User: The target is hydrogenase maturation factor HypA from an unclassified Helicobacter.

Target sequence: MHEYSIASHLLSLCEENFEQALKDSAPSTLEKAYISKIVVSIGERSNIEPKLLESAFSILKVESACTKDSILELTKIPLSLKCKECGFTFHSTTSPLCPNCHSTNTDIVDGREIRLEKLEIEN

Starting nanobody, numbered sequentially along the chain: QVQLVESGGGLVQSGDSLRLSCTASGRISGFFRMGWYRQAPGKRRELVADIDFFGDPDYADSVKGRFTISRDNTKDTVYLQMNSLKPEDTAVYYCNALEFLRGGDYWGKGTQVTVSS

Structure prediction before any mutation:
Amino acid sequence: MHEYSIASHLLSLCEENFEQALKDSAPSTLEKAYISKIVVSIGERSNIEPKLLESAFSILKVESACTKDSILELTKIPLSLKCKECGFTFHSTTSPLCPNCHSTNTDIVDGREIRLEKLEIEN
Amino acid sequence: QVQLVESGGGLVQSGDSLRLSCTASGRISGFFRMGWYRQAPGKRRELVADIDFFGDPDYADSVKGRFTISRDNTKDTVYLQMNSLKPEDTAVYYCNALEFLRGGDYWGKGTQVTVSS
Repeated sequence: MHEYSIASHLLSLCEENFEQALKDSAPSTLEKAYISKIVVSIGERSNIEPKLLESAFSILKVESACTKDSILELTKIPLSLKCKECGFTFHSTTSPLCPNCHSTNTDIVDGREIRLEKLEIEN
Repeated sequence: QVQLVESGGGLVQSGDSLRLSCTASGRISGFFRMGWYRQAPGKRRELVADIDFFGDPDYADSVKGRFTISRDNTKDTVYLQMNSLKPEDTAVYYCNALEFLRGGDYWGKGTQVTVSS
């Protein structure tokens, strides 16, 4: 359910970006253009399941001509923490313990979002 | 252009409640995550609570059970109900909103919350 809503927003964003790219291009190059690859990064703590997003988008992408032949590539944004005591930034999946000063006083600073990184357009 | 406008801050006594509101203005495709950060004098800005588009909240340990976050997607508004306030809750509270997929990261100017002992 979450993933279907995300996939629907992704499709809309792909259509917007594709339309903008066409406005910036010579008309003769536009006749056969399509999105060939979509790169999305998913945060470790975004509450988004990558396999479900892939499945939802595989269904939705056929509804638009610009995305029907596209490949969705998913990458991970690791959970990133910053120590409040010493300022050290580190990745961890299991512990808030700072590897530099051994404090547990740390904040999450990345890994809670989803981002569209790249669209590849081919002719 | 997106602007975030906070309201509801003020001076209260320990044990009191406050409700913060933040409304986004401007036309965009929506916010994946909206929330509240706070910064006390001499401290770094810290997450207080946030809530995703589906209504799933996350809270800092220091406020669990006392604060409740909610959002109204039809108004692009996020709320923070702050109960059982303590002097350590004194800070400037900033609204934050993260745009779906585009990476737009927006911040309000902040609203002061002061809790006297």

Reply: The structures are computed rather than measured, so every effect on binding is a prediction too.

User: What does Asp58→Ser do in the nanobody's CDR2?

Reply: Predicted binding is about the same. The replacement trades a negative charge for a small hydroxyl group, but neither version is placed reliably on HypA, so their contacts cannot be compared. The starting design remains the incumbent, the best so far.

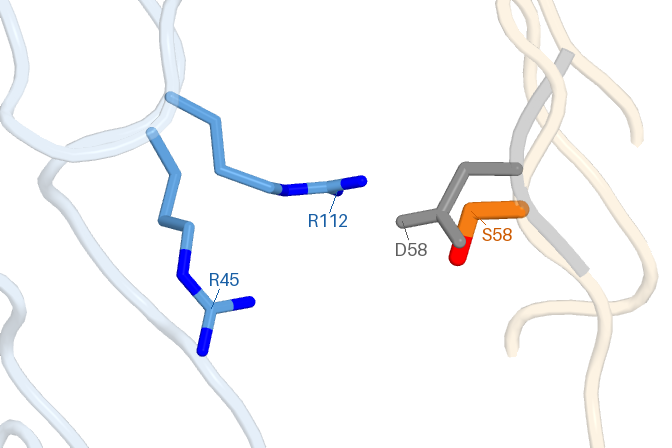
Asp58→Ser is shown with target Arg45 and Arg112, with the old side chain gray, the new one orange and target residues blue. Dashes in these pictures mark polar contacts in a single prediction; the discussion ignores those that don't recur across predictions.

User: And Leu101→Ala, in CDR3?

Reply: This mutant is predicted to bind worse and is dropped. Alanine removes most of a hydrophobic side chain, which may matter, although the docking is too uncertain to identify a lost contact.

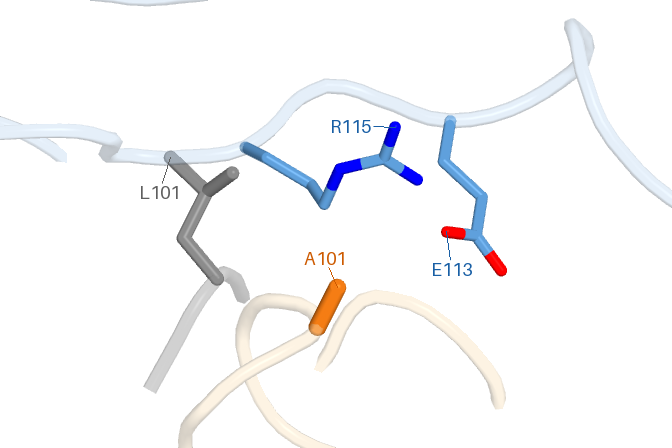
Leu101→Ala appears with target Glu113 and Arg115, the old binder laid onto the new pose.

User: How does Arg33→Gly in CDR1 fare?

Reply: The calculation disfavors it, so arginine stays. Glycine gives up a long, positive side chain and loosens the backbone. Without a dependable pose, I cannot say which effect counts.

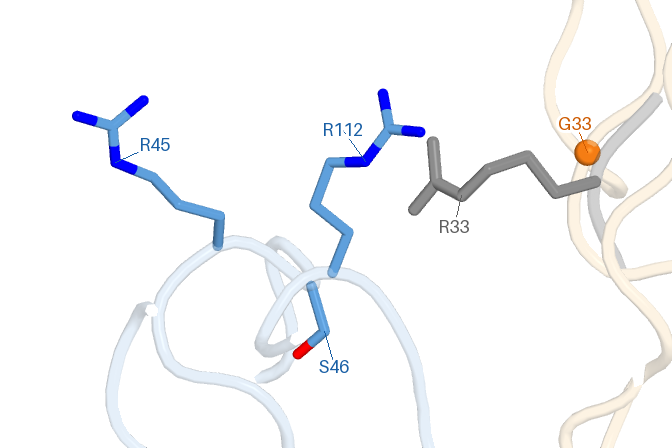
Arg33→Gly is drawn with target Arg45, Ser46 and Arg112.

User: What about Leu101→Asp?

Reply: The modelled interaction gets weaker, and the incumbent stands. Aspartate puts a charge where leucine offers only hydrocarbon. That would be costly in a buried spot, but the models do not establish where this residue lies.

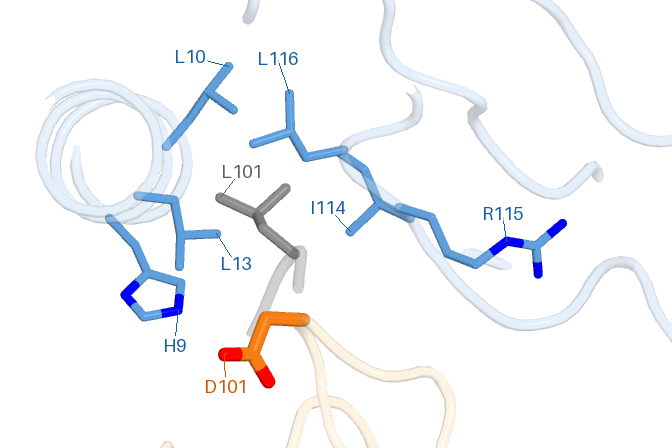
Leu101→Asp is shown with target His9, Leu10, Leu13, Ile114 and Leu116.

User: What happens with Asp50→Lys in CDR2?

Reply: It is inferior by the score and is set aside. Reversing the charge could turn an attraction into a repulsion, though neither model is trustworthy enough to name a partner.

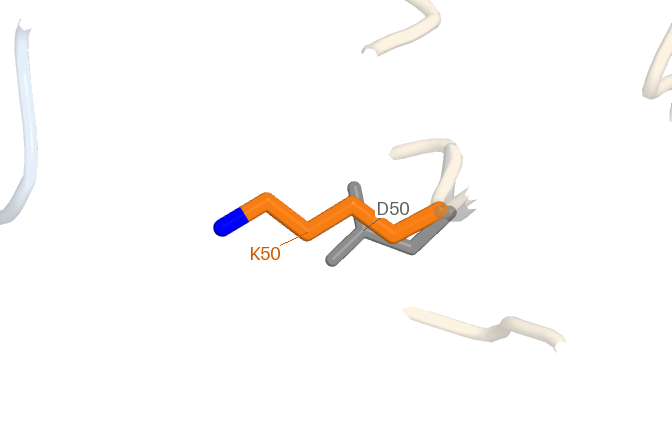
Asp50→Lys appears with the old binder laid onto the new pose and no target residue near enough to draw.

User: And Phe54→Trp, in the same loop?

Reply: Predicted binding is weaker, so phenylalanine is retained. Tryptophan is still aromatic, but is larger and adds a polar NH. It may be harder to accommodate, though the uncertain placement leaves that a guess.

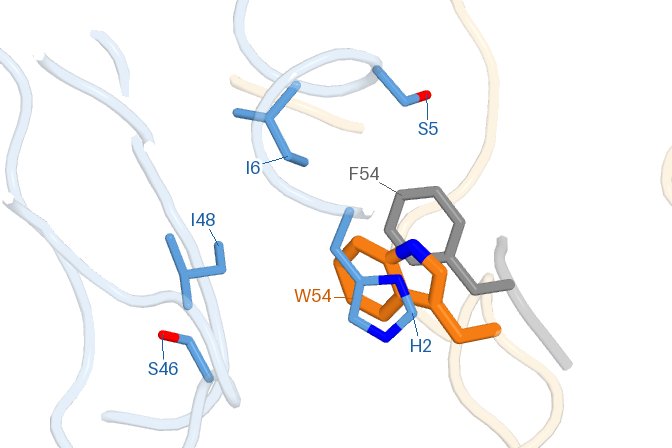
Phe54→Trp is drawn with target His2, Ser5, Ile6, Ser46 and Ile48.

User: What does Phe32→Val do in CDR1?

Reply: It is predicted to bind worse and is not kept. Valine is hydrophobic too, but lacks the ring's reach and broad face. Lost surface is a plausible cause, with no reliable contacts to confirm it.

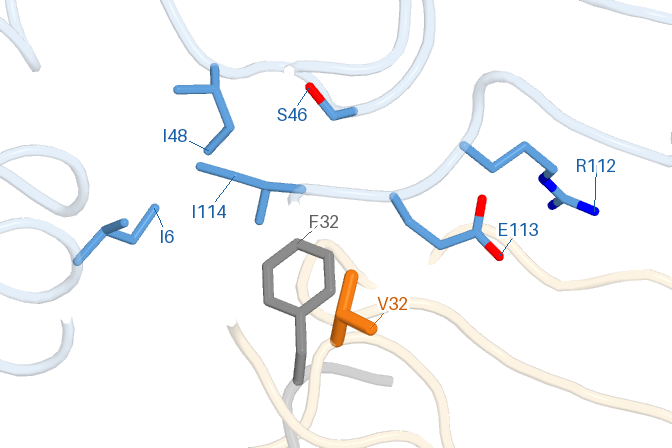
Phe32→Val is shown with target Ile6, Ser46, Ile48, Glu113 and Ile114.

User: How about Arg102→Lys in CDR3?

Reply: The mutant is about level by the score, leaving the incumbent in place. Both side chains are long and positive, which may make them interchangeable here. The docking stays unresolved.

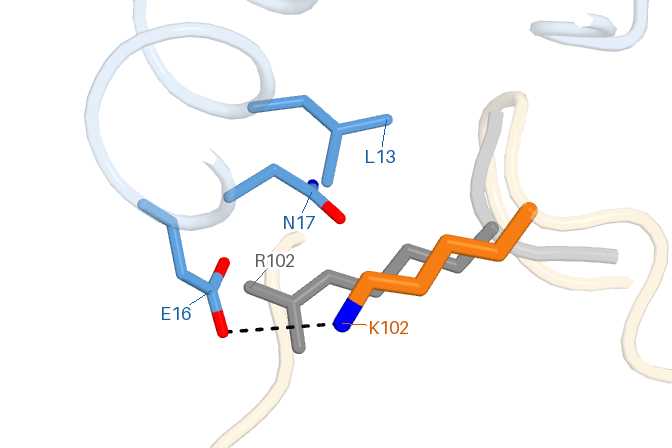
Arg102→Lys appears with target Leu13, Glu16 and Asn17.

User: What comes of Leu101→Asn?

Reply: It is disfavored by the calculation and discarded, again without a credible pose. Asparagine is neutral and near leucine's size, but polar. Together with alanine and aspartate, it suggests that this position needs hydrophobic bulk.

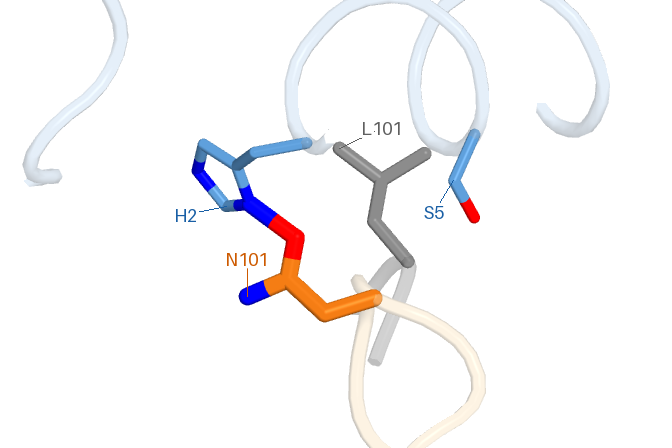
Leu101→Asn is drawn with target His2 and Ser5, the old binder laid onto the new pose.

User: And Arg33→Thr?

Reply: The modelled interaction gets weaker, so arginine stays. Like glycine, threonine lacks arginine's length and charge, which hints that one or both matter. No firm contacts are available to check this.

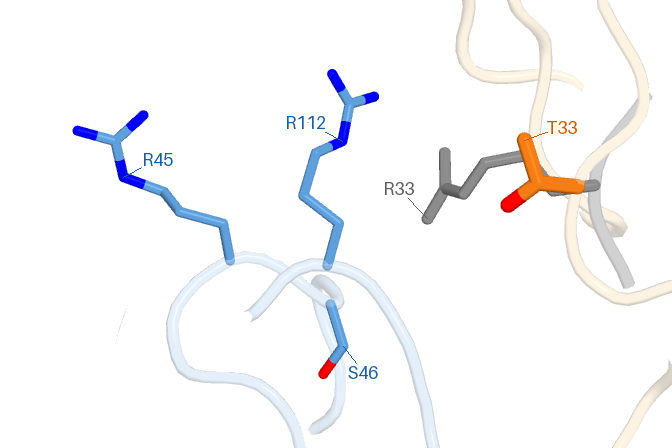
Arg33→Thr is shown with target Arg45, Ser46 and Arg112.

User: What does Asp58→Val do?

Reply: Predicted binding hardly moves, and the incumbent holds. Hydrophobic valine does about as well as polar serine, so the acid seems dispensable in this poorly defined complex.

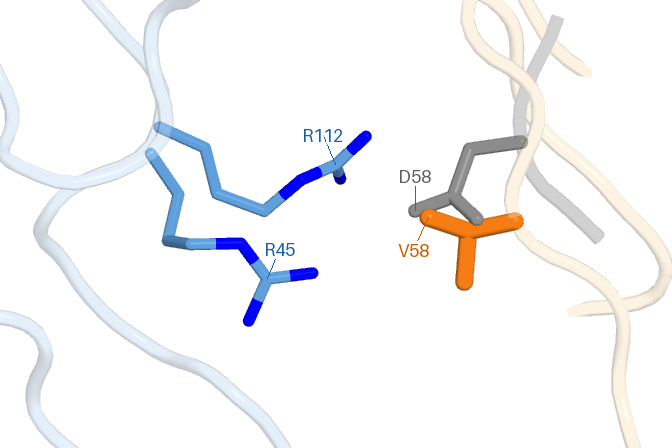
Asp58→Val appears with target Arg45 and Arg112.

User: And Asp58→Arg?

Reply: This mutant is predicted to bind worse and is dropped. Since smaller neutral residues are tolerated, the added positive charge or bulk is the likely problem. The pose is too doubtful to tell them apart.

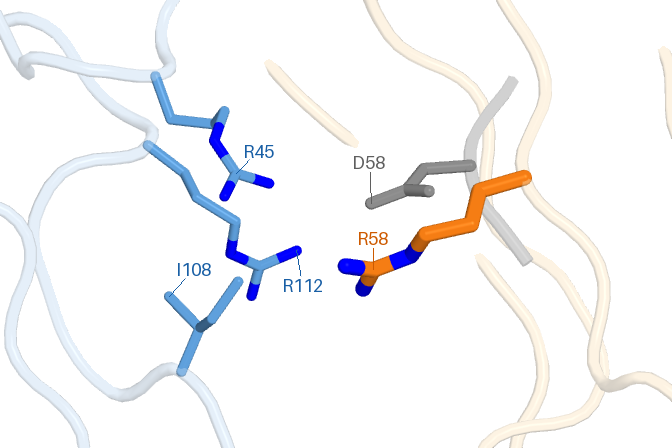
Asp58→Arg is drawn with target Arg45, Ile108 and Arg112.

User: How does Phe100→Met in CDR3 fare?

Reply: Predicted binding is far stronger, and this mutant becomes the incumbent. With phenylalanine, the nanobody has no well-defined position on HypA. Now it has one, with Met100 resting against Ile6 and His9 in the target's N-terminal helix. Methionine is hydrophobic but slender and flexible, so it may fit along the helix where a rigid ring cannot. That is an inference, since there are no dependable phenylalanine contacts for comparison.

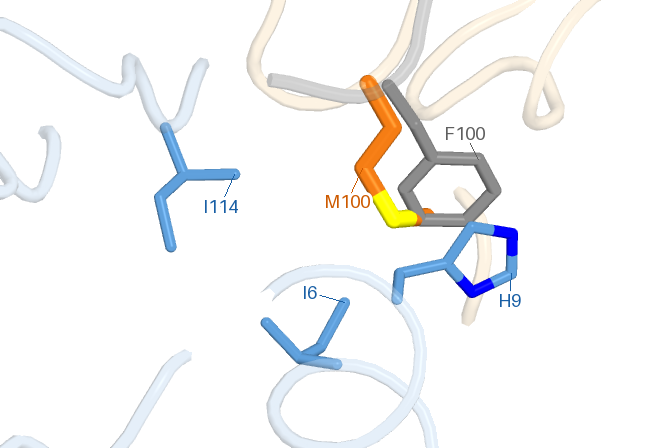
Phe100→Met is shown with target Ile6, His9 and Ile114.

User: What about Leu98→Pro, also in CDR3?

Reply: The modelled interaction gets much weaker, so the Met100 incumbent stays. Leu98 lies against target Glu113, whereas proline keeps no consistent contact with HypA. Binder Met100 also loses target Ile6 while picking up Ile114, and a new salt bridge from binder Arg33 to Glu113 does not compensate. Proline restricts the backbone and lacks an amide hydrogen, so it may distort the base of CDR3.

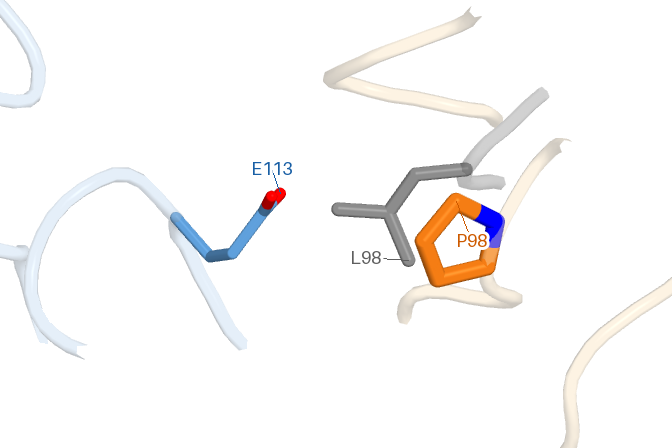
Leu98→Pro appears with target Glu113.

User: And Leu98→Ile?

Reply: It is predicted to bind better and becomes the incumbent, carrying Met100 along. Isoleucine leans on target Glu113 just as leucine does, and binder Arg33 gains a salt bridge to that glutamate. Branching closer to the backbone may steady the loop or leave room for the charged pair. The bridge alone is no guarantee, since the proline mutant has it too.

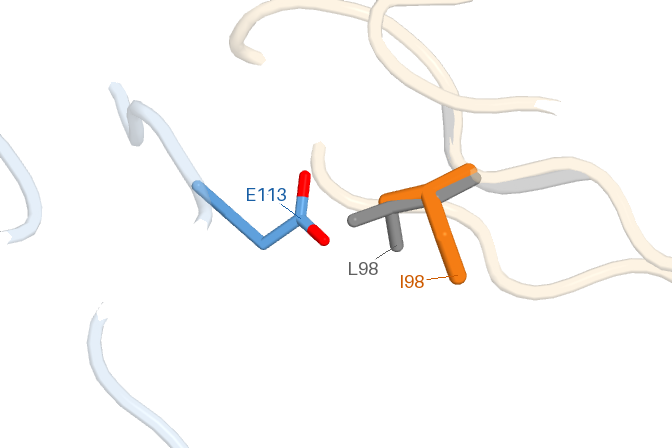
Leu98→Ile is drawn with target Glu113.

User: What does Phe53→Tyr do in CDR2?

Reply: The calculation has no clear preference, so Phe53 is kept. Phenylalanine touches Ser5 and His9 on the target helix, while tyrosine, with its extra hydroxyl, retains only Ser5. Elsewhere, binder Asp58 loses its salt bridge to target Arg112, and binder Arg44 gains a hydrogen bond to the backbone of target Lys84. These changes may roughly cancel.

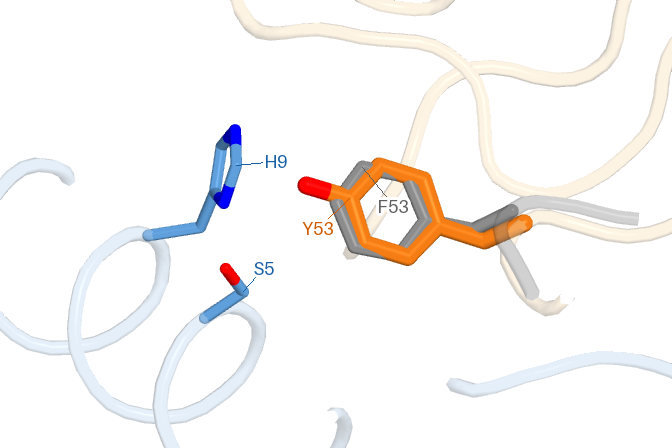
Phe53→Tyr is shown with target Ser5 and His9.

User: How about Ile98→Val?

Reply: Predicted binding is essentially unchanged, and Ile98 stays. Valine is one carbon smaller but preserves the contact with target Glu113. Both residues branch at the beta carbon, which suggests that this shape matters more than isoleucine's extra length.

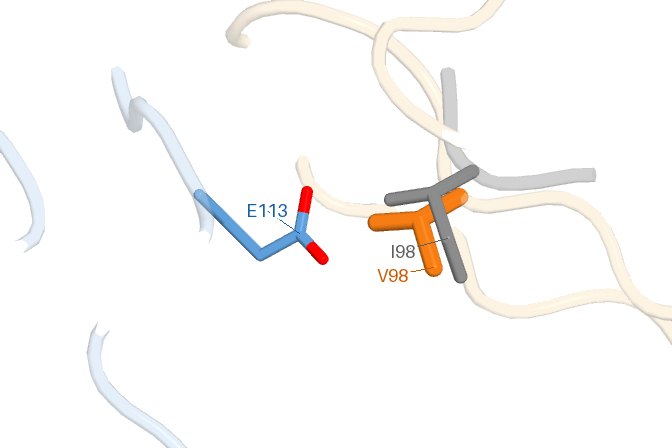
Ile98→Val appears with target Glu113.

User: What happens with Arg33→Glu?

Reply: It is far inferior by the score, and the incumbent is retained. Arg33 forms a salt bridge with target Glu113, hydrogen-bonds to the backbone of target Arg112 and lies against that residue despite their shared charge. Glutamate does none of this and only grazes target Ser46 and Asn47.

The pose shifts as well. Binder Ser29 loses its backbone hydrogen bond to target His9, and binder Phe32 leaves target Ser46 and Ile48. New contacts from binder Phe31 to target His9 and binder Met100 to target Ile114 do not make up for it. Repulsion from Glu113 probably contributes, but glycine and threonine also do worse in the starting design, so losing arginine itself seems costly.

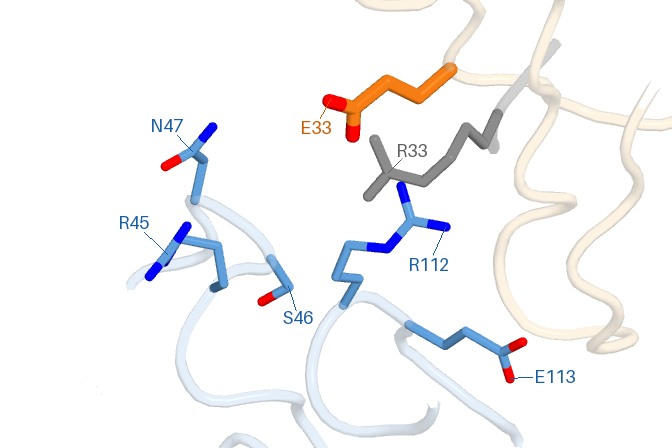
Arg33→Glu is drawn with target Ser46, Asn47, Arg112 and Glu113.

User: Which design is best overall?

Reply: It is the one carrying Leu98→Ile + Phe100→Met, which is predicted to bind far better than the start and has a confidently modelled interface.

Its sequence is: QVQLVESGGGLVQSGDSLRLSCTASGRISGFFRMGWYRQAPGKRRELVADIDFFGDPDYADSVKGRFTISRDNTKDTVYLQMNSLKPEDTAVYYCNAIEMLRGGDYWGKGTQVTVSS

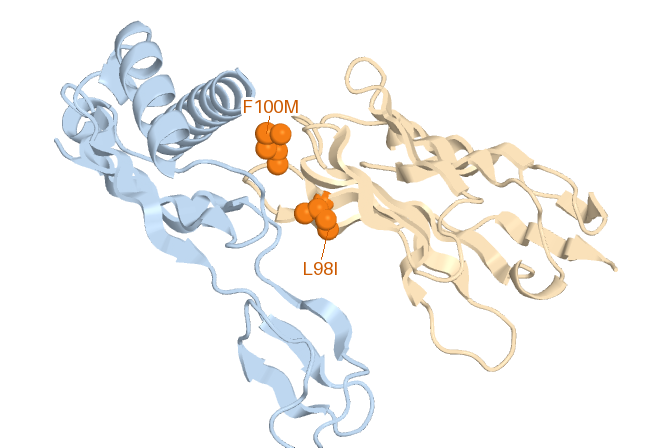
The whole final complex is shown with the target pale blue, the binder pale orange and the side chains that differ from the start as orange spheres.

User: What does this target want from a binder?

Reply: The predictions favor hydrophobic cover over HypA's N-terminal helix and the neighboring strand. Flexible Met100 on the binder meets target Ile6 and His9. Binder Leu101 contacts target His9, Leu10, Leu13 and Ile114, and its backbone hydrogen-bonds to those of Ile114 and Leu116. Binder position 98 does best with a beta-branched residue against target Glu113.

Phenylalanines fill out the surface. Binder Phe32 meets target Ser46, Ile48, Glu113 and Ile114, and binder Phe54 meets target His2, Ile6, Asn47 and Ile48. Binder position 53, beside target Ser5, also accepts tyrosine.

Complementary charges complete the interface, with binder Arg33 pairing with target Glu113, binder Arg102 with target Glu16, and binder Asp50 and Asp58 with target Arg112. In the starting design, lysine serves at 102 and serine or valine at 58.

The calculation most strongly disfavors proline at binder position 98 and glutamate at 33. With less structural certainty, it also argues against glycine or threonine at 33, positive charge at 50 or 58, small or polar residues at 101, valine at 32 and tryptophan at 54.